# A nanobody at the active site of thioredoxin

A tryptophan sits in a loop just before the active-site cysteines of the target, a thioredoxin from Bacteroidota. The binder facing it is a nanobody.

Target sequence: MSQKFQELINSERPVLIDFFATWCQPCKVQSSVLTSVKENVGEKARIVKIDVDQFPAIAAEYGVRGVPTLAIFKNGQLLWKESGVHDVNTLTNLLNQHA

Starting nanobody: EVQLVESGGGLVQPGGSLTLSCAASGFTFSDDGMAWYRQAPGKKRELVAGISSGGDTNYADSVKGRFTISRDNAKNSVYLQMNSLRAEDTAVYYCAANVLIGRTRRFGRYYWGQGTLVTVSS

The predicted pose of the binder on its target:
Amino acid sequence: MSQKFQELINSERPVLIDFFATWCQPCKVQSSVLTSVKENVGEKARIVKIDVDQFPAIAAEYGVRGVPTLAIFKNGQLLWKESGVHDVNTLTNLLNQHA
Amino acid sequence: EVQLVESGGGLVQPGGSLTLSCAASGFTFSDDGMAWYRQAPGKKRELVAGISSGGDTNYADSVKGRFTISRDNAKNSVYLQMNSLRAEDTAVYYCAANVLIGRTRRFGRYYWGQGTLVTVSS
Repeated sequence: MSQKFQELINSERPVLIDFFATWCQPCKVQSSVLTSVKENVGEKARIVKIDVDQFPAIAAEYGVRGVPTLAIFKNGQLLWKESGVHDVNTLTNLLNQHA
Repeated sequence: EVQLVESGGGLVQPGGSLTLSCAASGFTFSDDGMAWYRQAPGKKRELVAGISSGGDTNYADSVKGRFTISRDNAKNSVYLQMNSLRAEDTAVYYCAANVLIGRTRRFGRYYWGQGTLVTVSS
């Protein structure tokens, strides 16, 4: 997974990572928002969920101290990271800005 | 301030049972997800069981069918019933919370208890 994660974030298109846990109710709200964001951005960006309990080393590397936490990568570089539930317009605009 | 206090650890024989308790304070318990993690000597901390604020549960494969997580919102407490204990269950068990913070209470921050030791030995 670590090699596959590096391949994922090295994408020339922005990649939105949703760090979540299965016991986190706000994470379910964020997941619903991300469905709408994907409809808005289509193939201009990728959206991927990472379970922090299945991939704790990745979560630790990027300073995930609670969930949900979202991060945007492009060409292997972290462009944006914020915790909390973020709305459709905010995330769509961020992804388009970096597309 | 957020506090999580575990209790109920101890020495037990293989095949035995224990119930761990975690008393929570300093946050609105009924709105937040709770979990049990464990860390055995020389190993990384791992999720054992989680329970969402809505009551949905999940378990590590190694404990499914043997362990049960539950919560009592009136007592601000989460429990881990451990049955059919094995030597590999020996670990320090930690209570954890993803506490909703900020004015909108839309994101969580992890908080951890001090841990309670469970030893499964003949």

Numbering is sequential along each chain. At the start, the nanobody's framework and three binding loops (CDR1, CDR2 and CDR3) surround the target's Trp23. All structures and outcomes here are computed predictions, untested by experiment. Each design modifies the running best, and its replacements carry forward only where stated.

## Around the target's tryptophan

Is predicted binding tighter or looser after Ala35Pro+Asn58Tyr?

Neither, really. In CDR1, proline rests against the target's Trp23 as alanine did. In CDR2, tyrosine still hydrogen-bonds to the target's Thr22 and also reaches its Trp23 and Lys28, but the added contacts bring no net advantage.

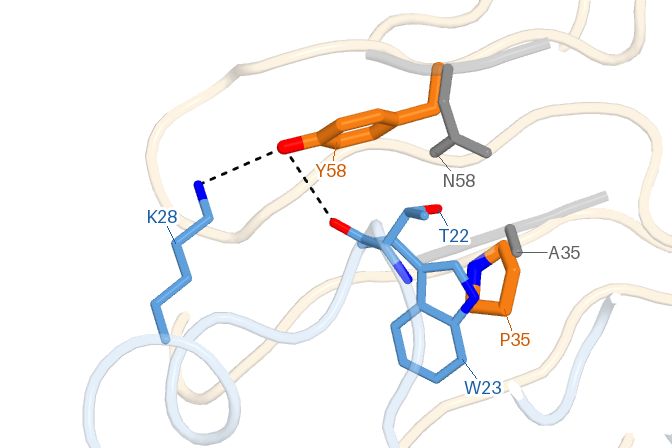
Ala35Pro+Asn58Tyr near Thr22, Trp23 and Lys28, with old side chains gray, new ones orange and target residues blue. These views use one predicted model apiece and draw its polar contacts as dashes; some don't hold up in repeat predictions, and the text doesn't count them.

Does the Gly50Arg variant outperform the running best at binding?

No, it is predicted to underperform badly. This CDR2 glycine only grazes the target's Trp23, and with arginine the complex cannot be placed reliably. There is probably too little room for a long, charged side chain.

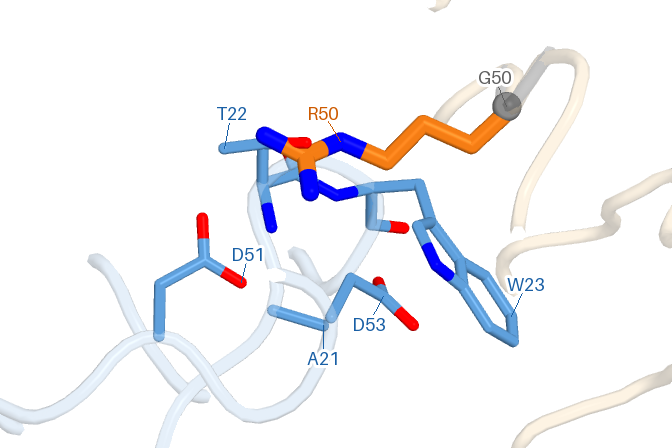
Gly50Arg laid onto the earlier pose, near the target's Trp23, Asp51 and Asp53.

Is the effect of Tyr110Phe on modelled affinity enhancing, neutral or detrimental?

Strongly enhancing, and this becomes the running best. The CDR3 residue keeps its contacts with the target's Trp23, Arg65, Gly66 and Val67, including a backbone hydrogen bond to Arg65, and adds the target's Val52. Shedding the hydroxyl may let the ring settle against these largely nonpolar neighbours.

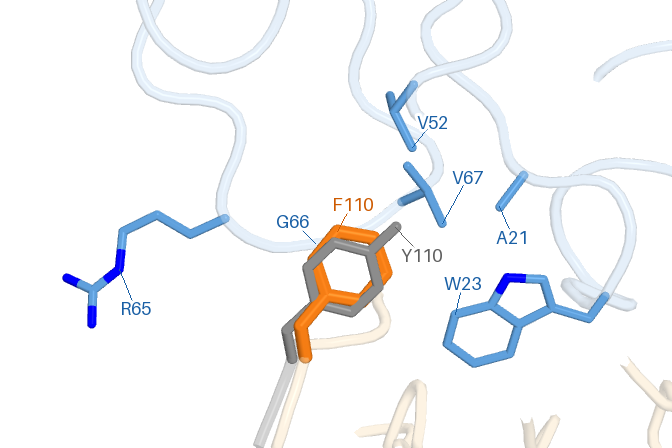
Tyr110Phe among the target's Trp23, Val52, Arg65 and Val67.

Does Asn98Leu reduce binding to the target?

No, predicted binding increases, and the replacement is kept. In CDR3, asparagine touched the target's Trp23 and hydrogen-bonded to its Val67 backbone. Leucine gives up that bond but lies against the target's Trp23, Cys24 and Val67, while binder Phe107 gains contact with target Gly66 and Val67. Hydrophobic fit seems worth more here than the polar link.

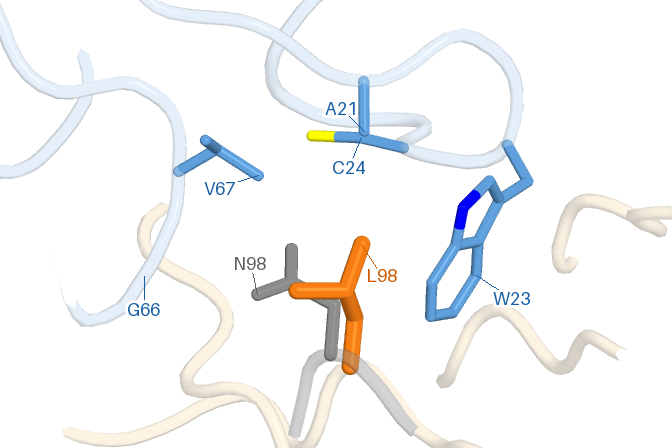
Asn98Leu beside the target's Trp23, Cys24 and Val67.

Is binding impaired by Gly50Leu+Gly54Asp?

Yes, in the prediction. Leu50 presses on the target's Trp23, and position 54 loses its faint contact with target Gln25. Binder Ser52 loses its hydrogen bond to that glutamine, and binder Asp56 its salt bridge to target Lys28. Added bulk may displace CDR2, though neither replacement is tested alone.

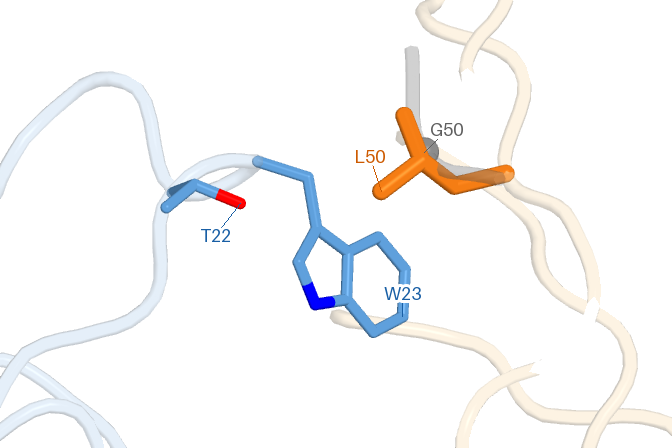
Gly50Leu beside the target's Thr22 and Trp23.

## CDR3 along the target's loops

Does Phe107Ser tend to improve or spoil binding?

It tends to spoil predicted binding. Phenylalanine covers the target's Gly66, Val67, Ser83 and Gly84, a patch that serine hardly reaches. Glycines leave the backbone exposed, which plausibly suits a broad, flat ring.

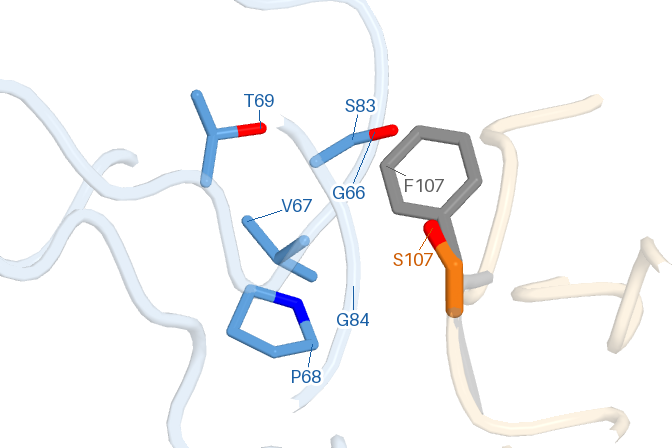
Phe107Ser facing the target's Gly66, Val67, Ser83 and Gly84.

Tighter or looser binding after Arg109Asp?

Looser, as modelled. Binder Arg109 lies near the target's Arg65, so reversing its charge might seem attractive. Yet aspartate makes little contact, and binder Phe110 loses both its packing and its backbone bond with Arg65. The original arginine may help hold this stretch of CDR3 in position.

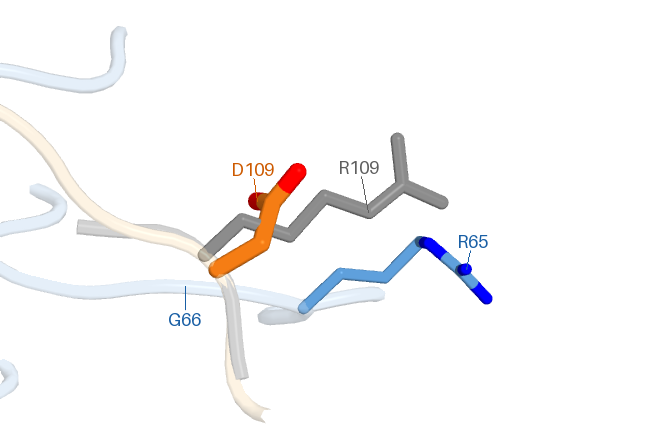
Arg109Asp near the target's Arg65 and Gly66.

Does Met34Leu+Gly108Ile outperform the running best?

No, its predicted binding is far weaker. Position 34 in CDR1 has little target contact either way. Ile108 keeps the backbone bond to target Val67 and adds contacts with target Trp23, Cys24 and Pro26, but binder Ala35, Ser52 and Asp56 lose interactions. Isoleucine may wedge the surfaces apart, although its effect is not isolated.

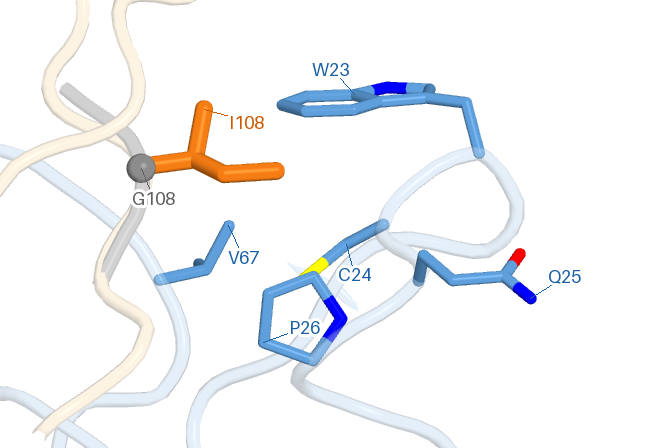
Gly108Ile among the target's Trp23, Cys24, Pro26 and Val67.

Does Arg109Ser reduce binding?

Yes, computed binding falls. Serine removes the like-charge pairing but only brushes the target's Arg65 and Gly66. As with aspartate, binder Phe110 loses its backbone bond to Arg65, which may outweigh any relief from repulsion.

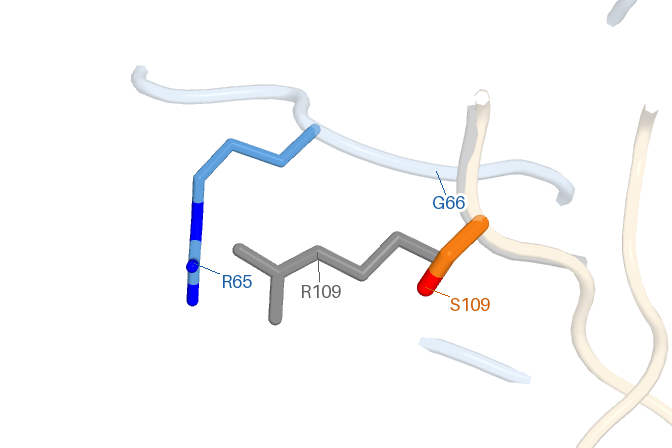
Arg109Ser near the target's Arg65 and Gly66.

## The flanks of the tryptophan

How does Ser52Thr+Phe110Tyr affect affinity: is it enhancing, neutral or detrimental?

Neutral, by prediction. Binder position 52 trades a hydrogen bond to target Gln25 for contact with target Trp23. Tyr110 retains only the target's Trp23 and Gly66. Given phenylalanine's earlier advantage, threonine may compensate, or that advantage may depend on context; the contacts do not settle it.

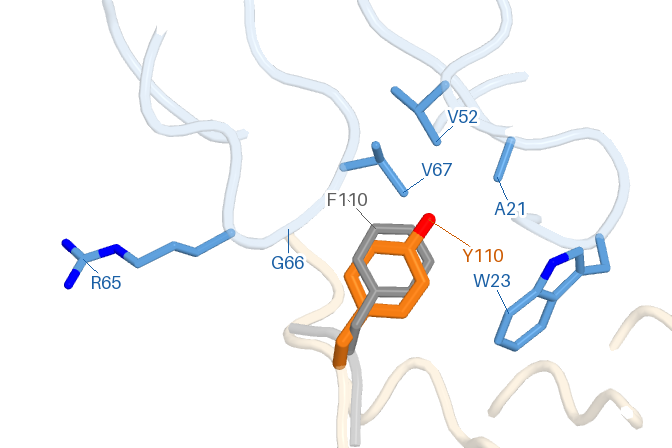
Phe110Tyr among the target's Trp23, Val52, Arg65 and Gly66.

Is binding impaired by Ser52Trp?

Yes, it is expected to be. Serine's bond to target Gln25 gives way to contacts with target Thr22, Trp23 and Lys28, including a hydrogen bond to the Thr22 backbone. However, binder Asp56 loses its salt bridge, and binder Phe110 its packing against target Arg65. The large ring may disturb the surrounding fit.

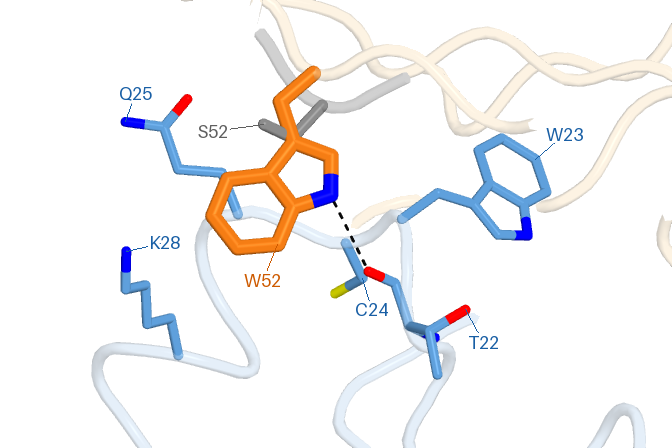
Ser52Trp beside the target's Thr22, Trp23, Gln25 and Lys28.

Is Ala97Glu+Phe110Val likely to improve or spoil binding?

It is predicted to spoil it severely, and no dependable arrangement of the complex emerges. Ala97 lies at the edge of the target's Trp23, where glutamate could bury a charge, while valine lacks the reach of the Phe110 ring. Either or both could be responsible.

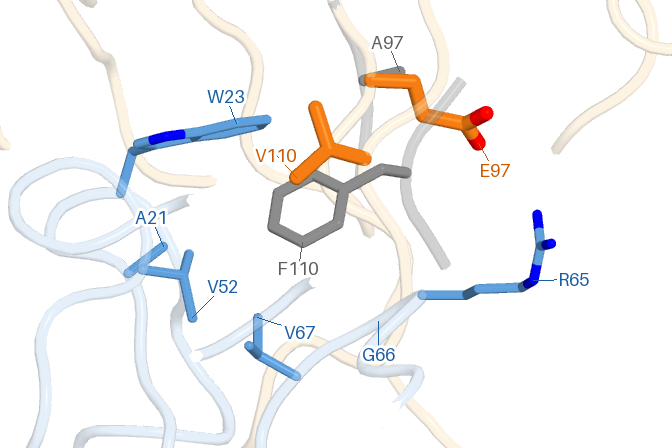
Ala97Glu+Phe110Val laid onto the earlier pose, near the target's Trp23, Val52 and Val67.

## Across CDR3 and toward the target's Val85

Tighter or looser after Arg106Thr+Phe107Tyr?

Tighter, in the prediction, and both replacements carry forward. Like arginine, Thr106 touches the target's Val85 and bonds to its backbone, and it also meets target Gly84. Tyr107 preserves the ring's contacts and adds a hydrogen bond to the target's Gly66 backbone. Both plausibly help, but neither can be credited alone.

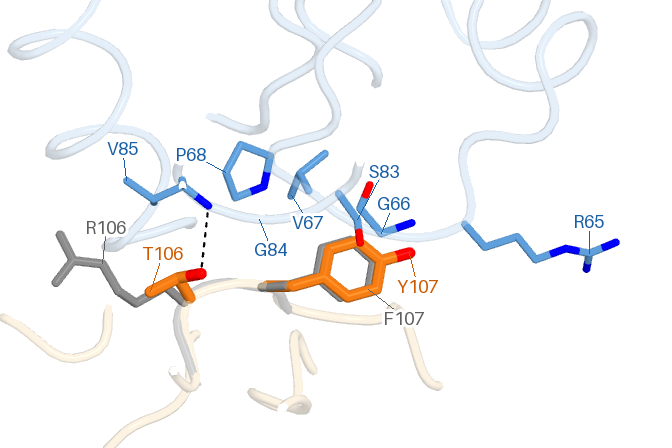
Arg106Thr+Phe107Tyr facing the target's Gly66, Ser83, Gly84 and Val85.

Does the Arg109Trp variant outperform the running best?

No, its modelled binding is much weaker. Tryptophan lies against the target's Arg65 with no charge conflict, but binder Thr106 loses its bond to target Val85. A shift in CDR3 is possible, though the contacts do not explain so large a drop.

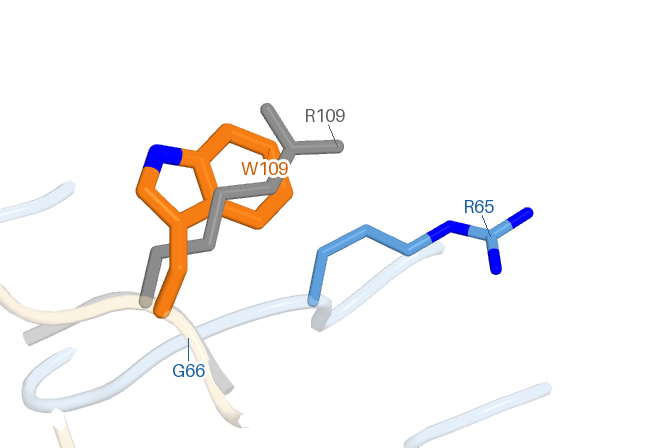
Arg109Trp near the target's Arg65 and Gly66.

Does Leu98Phe+Thr106Ile reduce binding?

Yes, predicted binding drops sharply, leaving no trustworthy pose. Phenylalanine may overfill leucine's space between the target's Trp23, Cys24 and Val67, while isoleucine removes a hydroxyl near target Val85. Their effects cannot be separated.

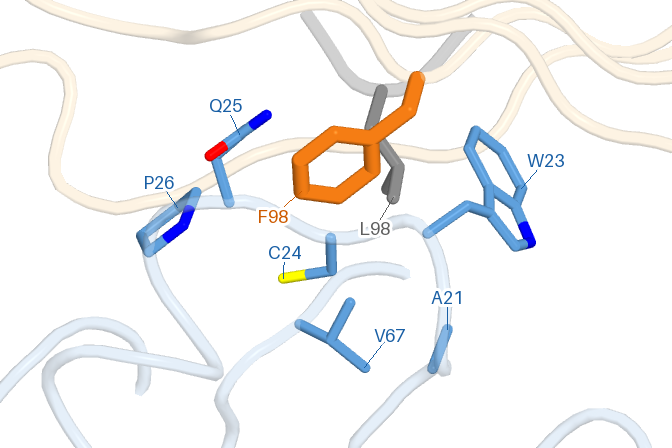
Leu98Phe among the target's Trp23, Cys24 and Val67.

Is Thr106Gly enhancing, neutral or detrimental to affinity?

Neutral, as computed. Glycine only skims the target's Gly84 and Val85, but binder Arg105 now forms a backbone bond with Val85. The neighbour may compensate, and the threonine side chain appears dispensable.

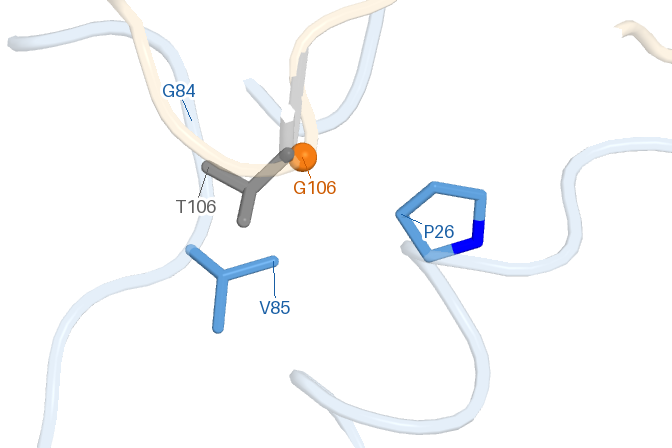
Thr106Gly near the target's Pro26, Gly84 and Val85.

Is binding impaired by Gly108Ser?

Yes, predicted binding is impaired. The backbone bond to target Val67 survives, and binder Thr106 even gains one with target Val85, so the contacts offer no explanation. Glycine's small size or backbone flexibility may matter here.

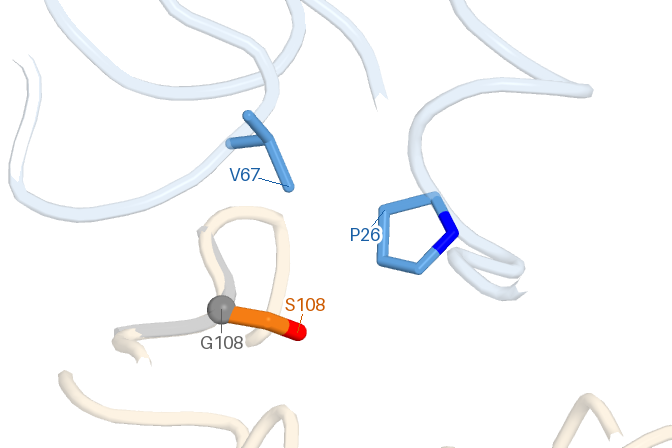
Gly108Ser beside the target's Pro26 and Val67.

Does Ser52Leu+Thr106Leu tend to improve or spoil binding?

It seems to do neither in the prediction. Leu52 exchanges the bond to target Gln25 for contact with target Trp23, Cys24 and Lys28, while Leu106 meets target Pro26 and Val85. Binder Asp56 loses its salt bridge, and binder Leu100 its contact with Pro26. Gains and losses may cancel.

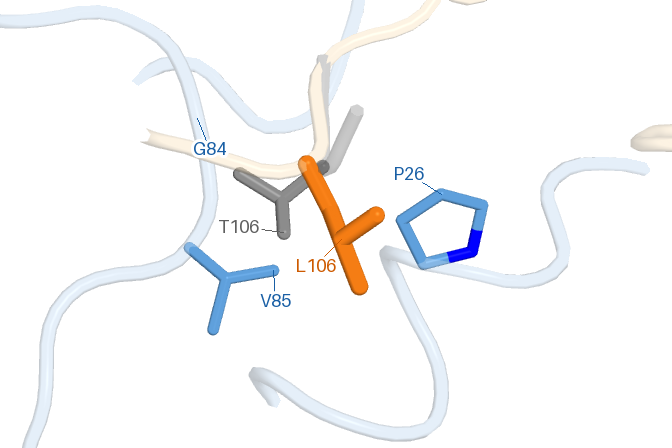
Thr106Leu near the target's Pro26, Gly84 and Val85.

## The whole interface

The best design overall carries Asn98Leu+Arg106Thr+Phe107Tyr+Tyr110Phe. Its interface is modelled with confidence, and it is predicted to bind far better than the start.

Its sequence: EVQLVESGGGLVQPGGSLTLSCAASGFTFSDDGMAWYRQAPGKKRELVAGISSGGDTNYADSVKGRFTISRDNAKNSVYLQMNSLRAEDTAVYYCAALVLIGRTRTYGRFYWGQGTLVTVSS

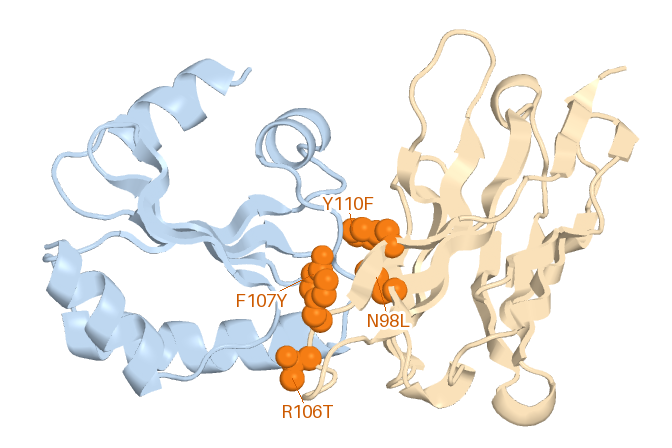
The final complex, with the target pale blue, the binder pale orange and side chains that differ from the start as orange spheres.

The predictions favor a close, mostly nonpolar enclosure for the target's Trp23, built from binder Leu98 and Phe110 together with Ala35, Tyr37 and Leu47. They also favor an aromatic ring at binder position 107, over the target's Gly66 and Gly84. Backbone hydrogen bonds join binder Gly108 to target Val67 and binder Phe110 to target Arg65. At the rim, binder Asp56 pairs with target Lys28, although losing this bridge is not always costly.

On the binder, the predictions favor keeping glycine at 50 and 108, and arginine at 109 despite the nearby positive charge. Position 106 tolerates quite different side chains, and 52 accepts threonine or leucine in the pairs tried, but not tryptophan. The main things to avoid are crowding the target's tryptophan, stripping the rings from CDR3, and assuming that more contacts mean a better fit.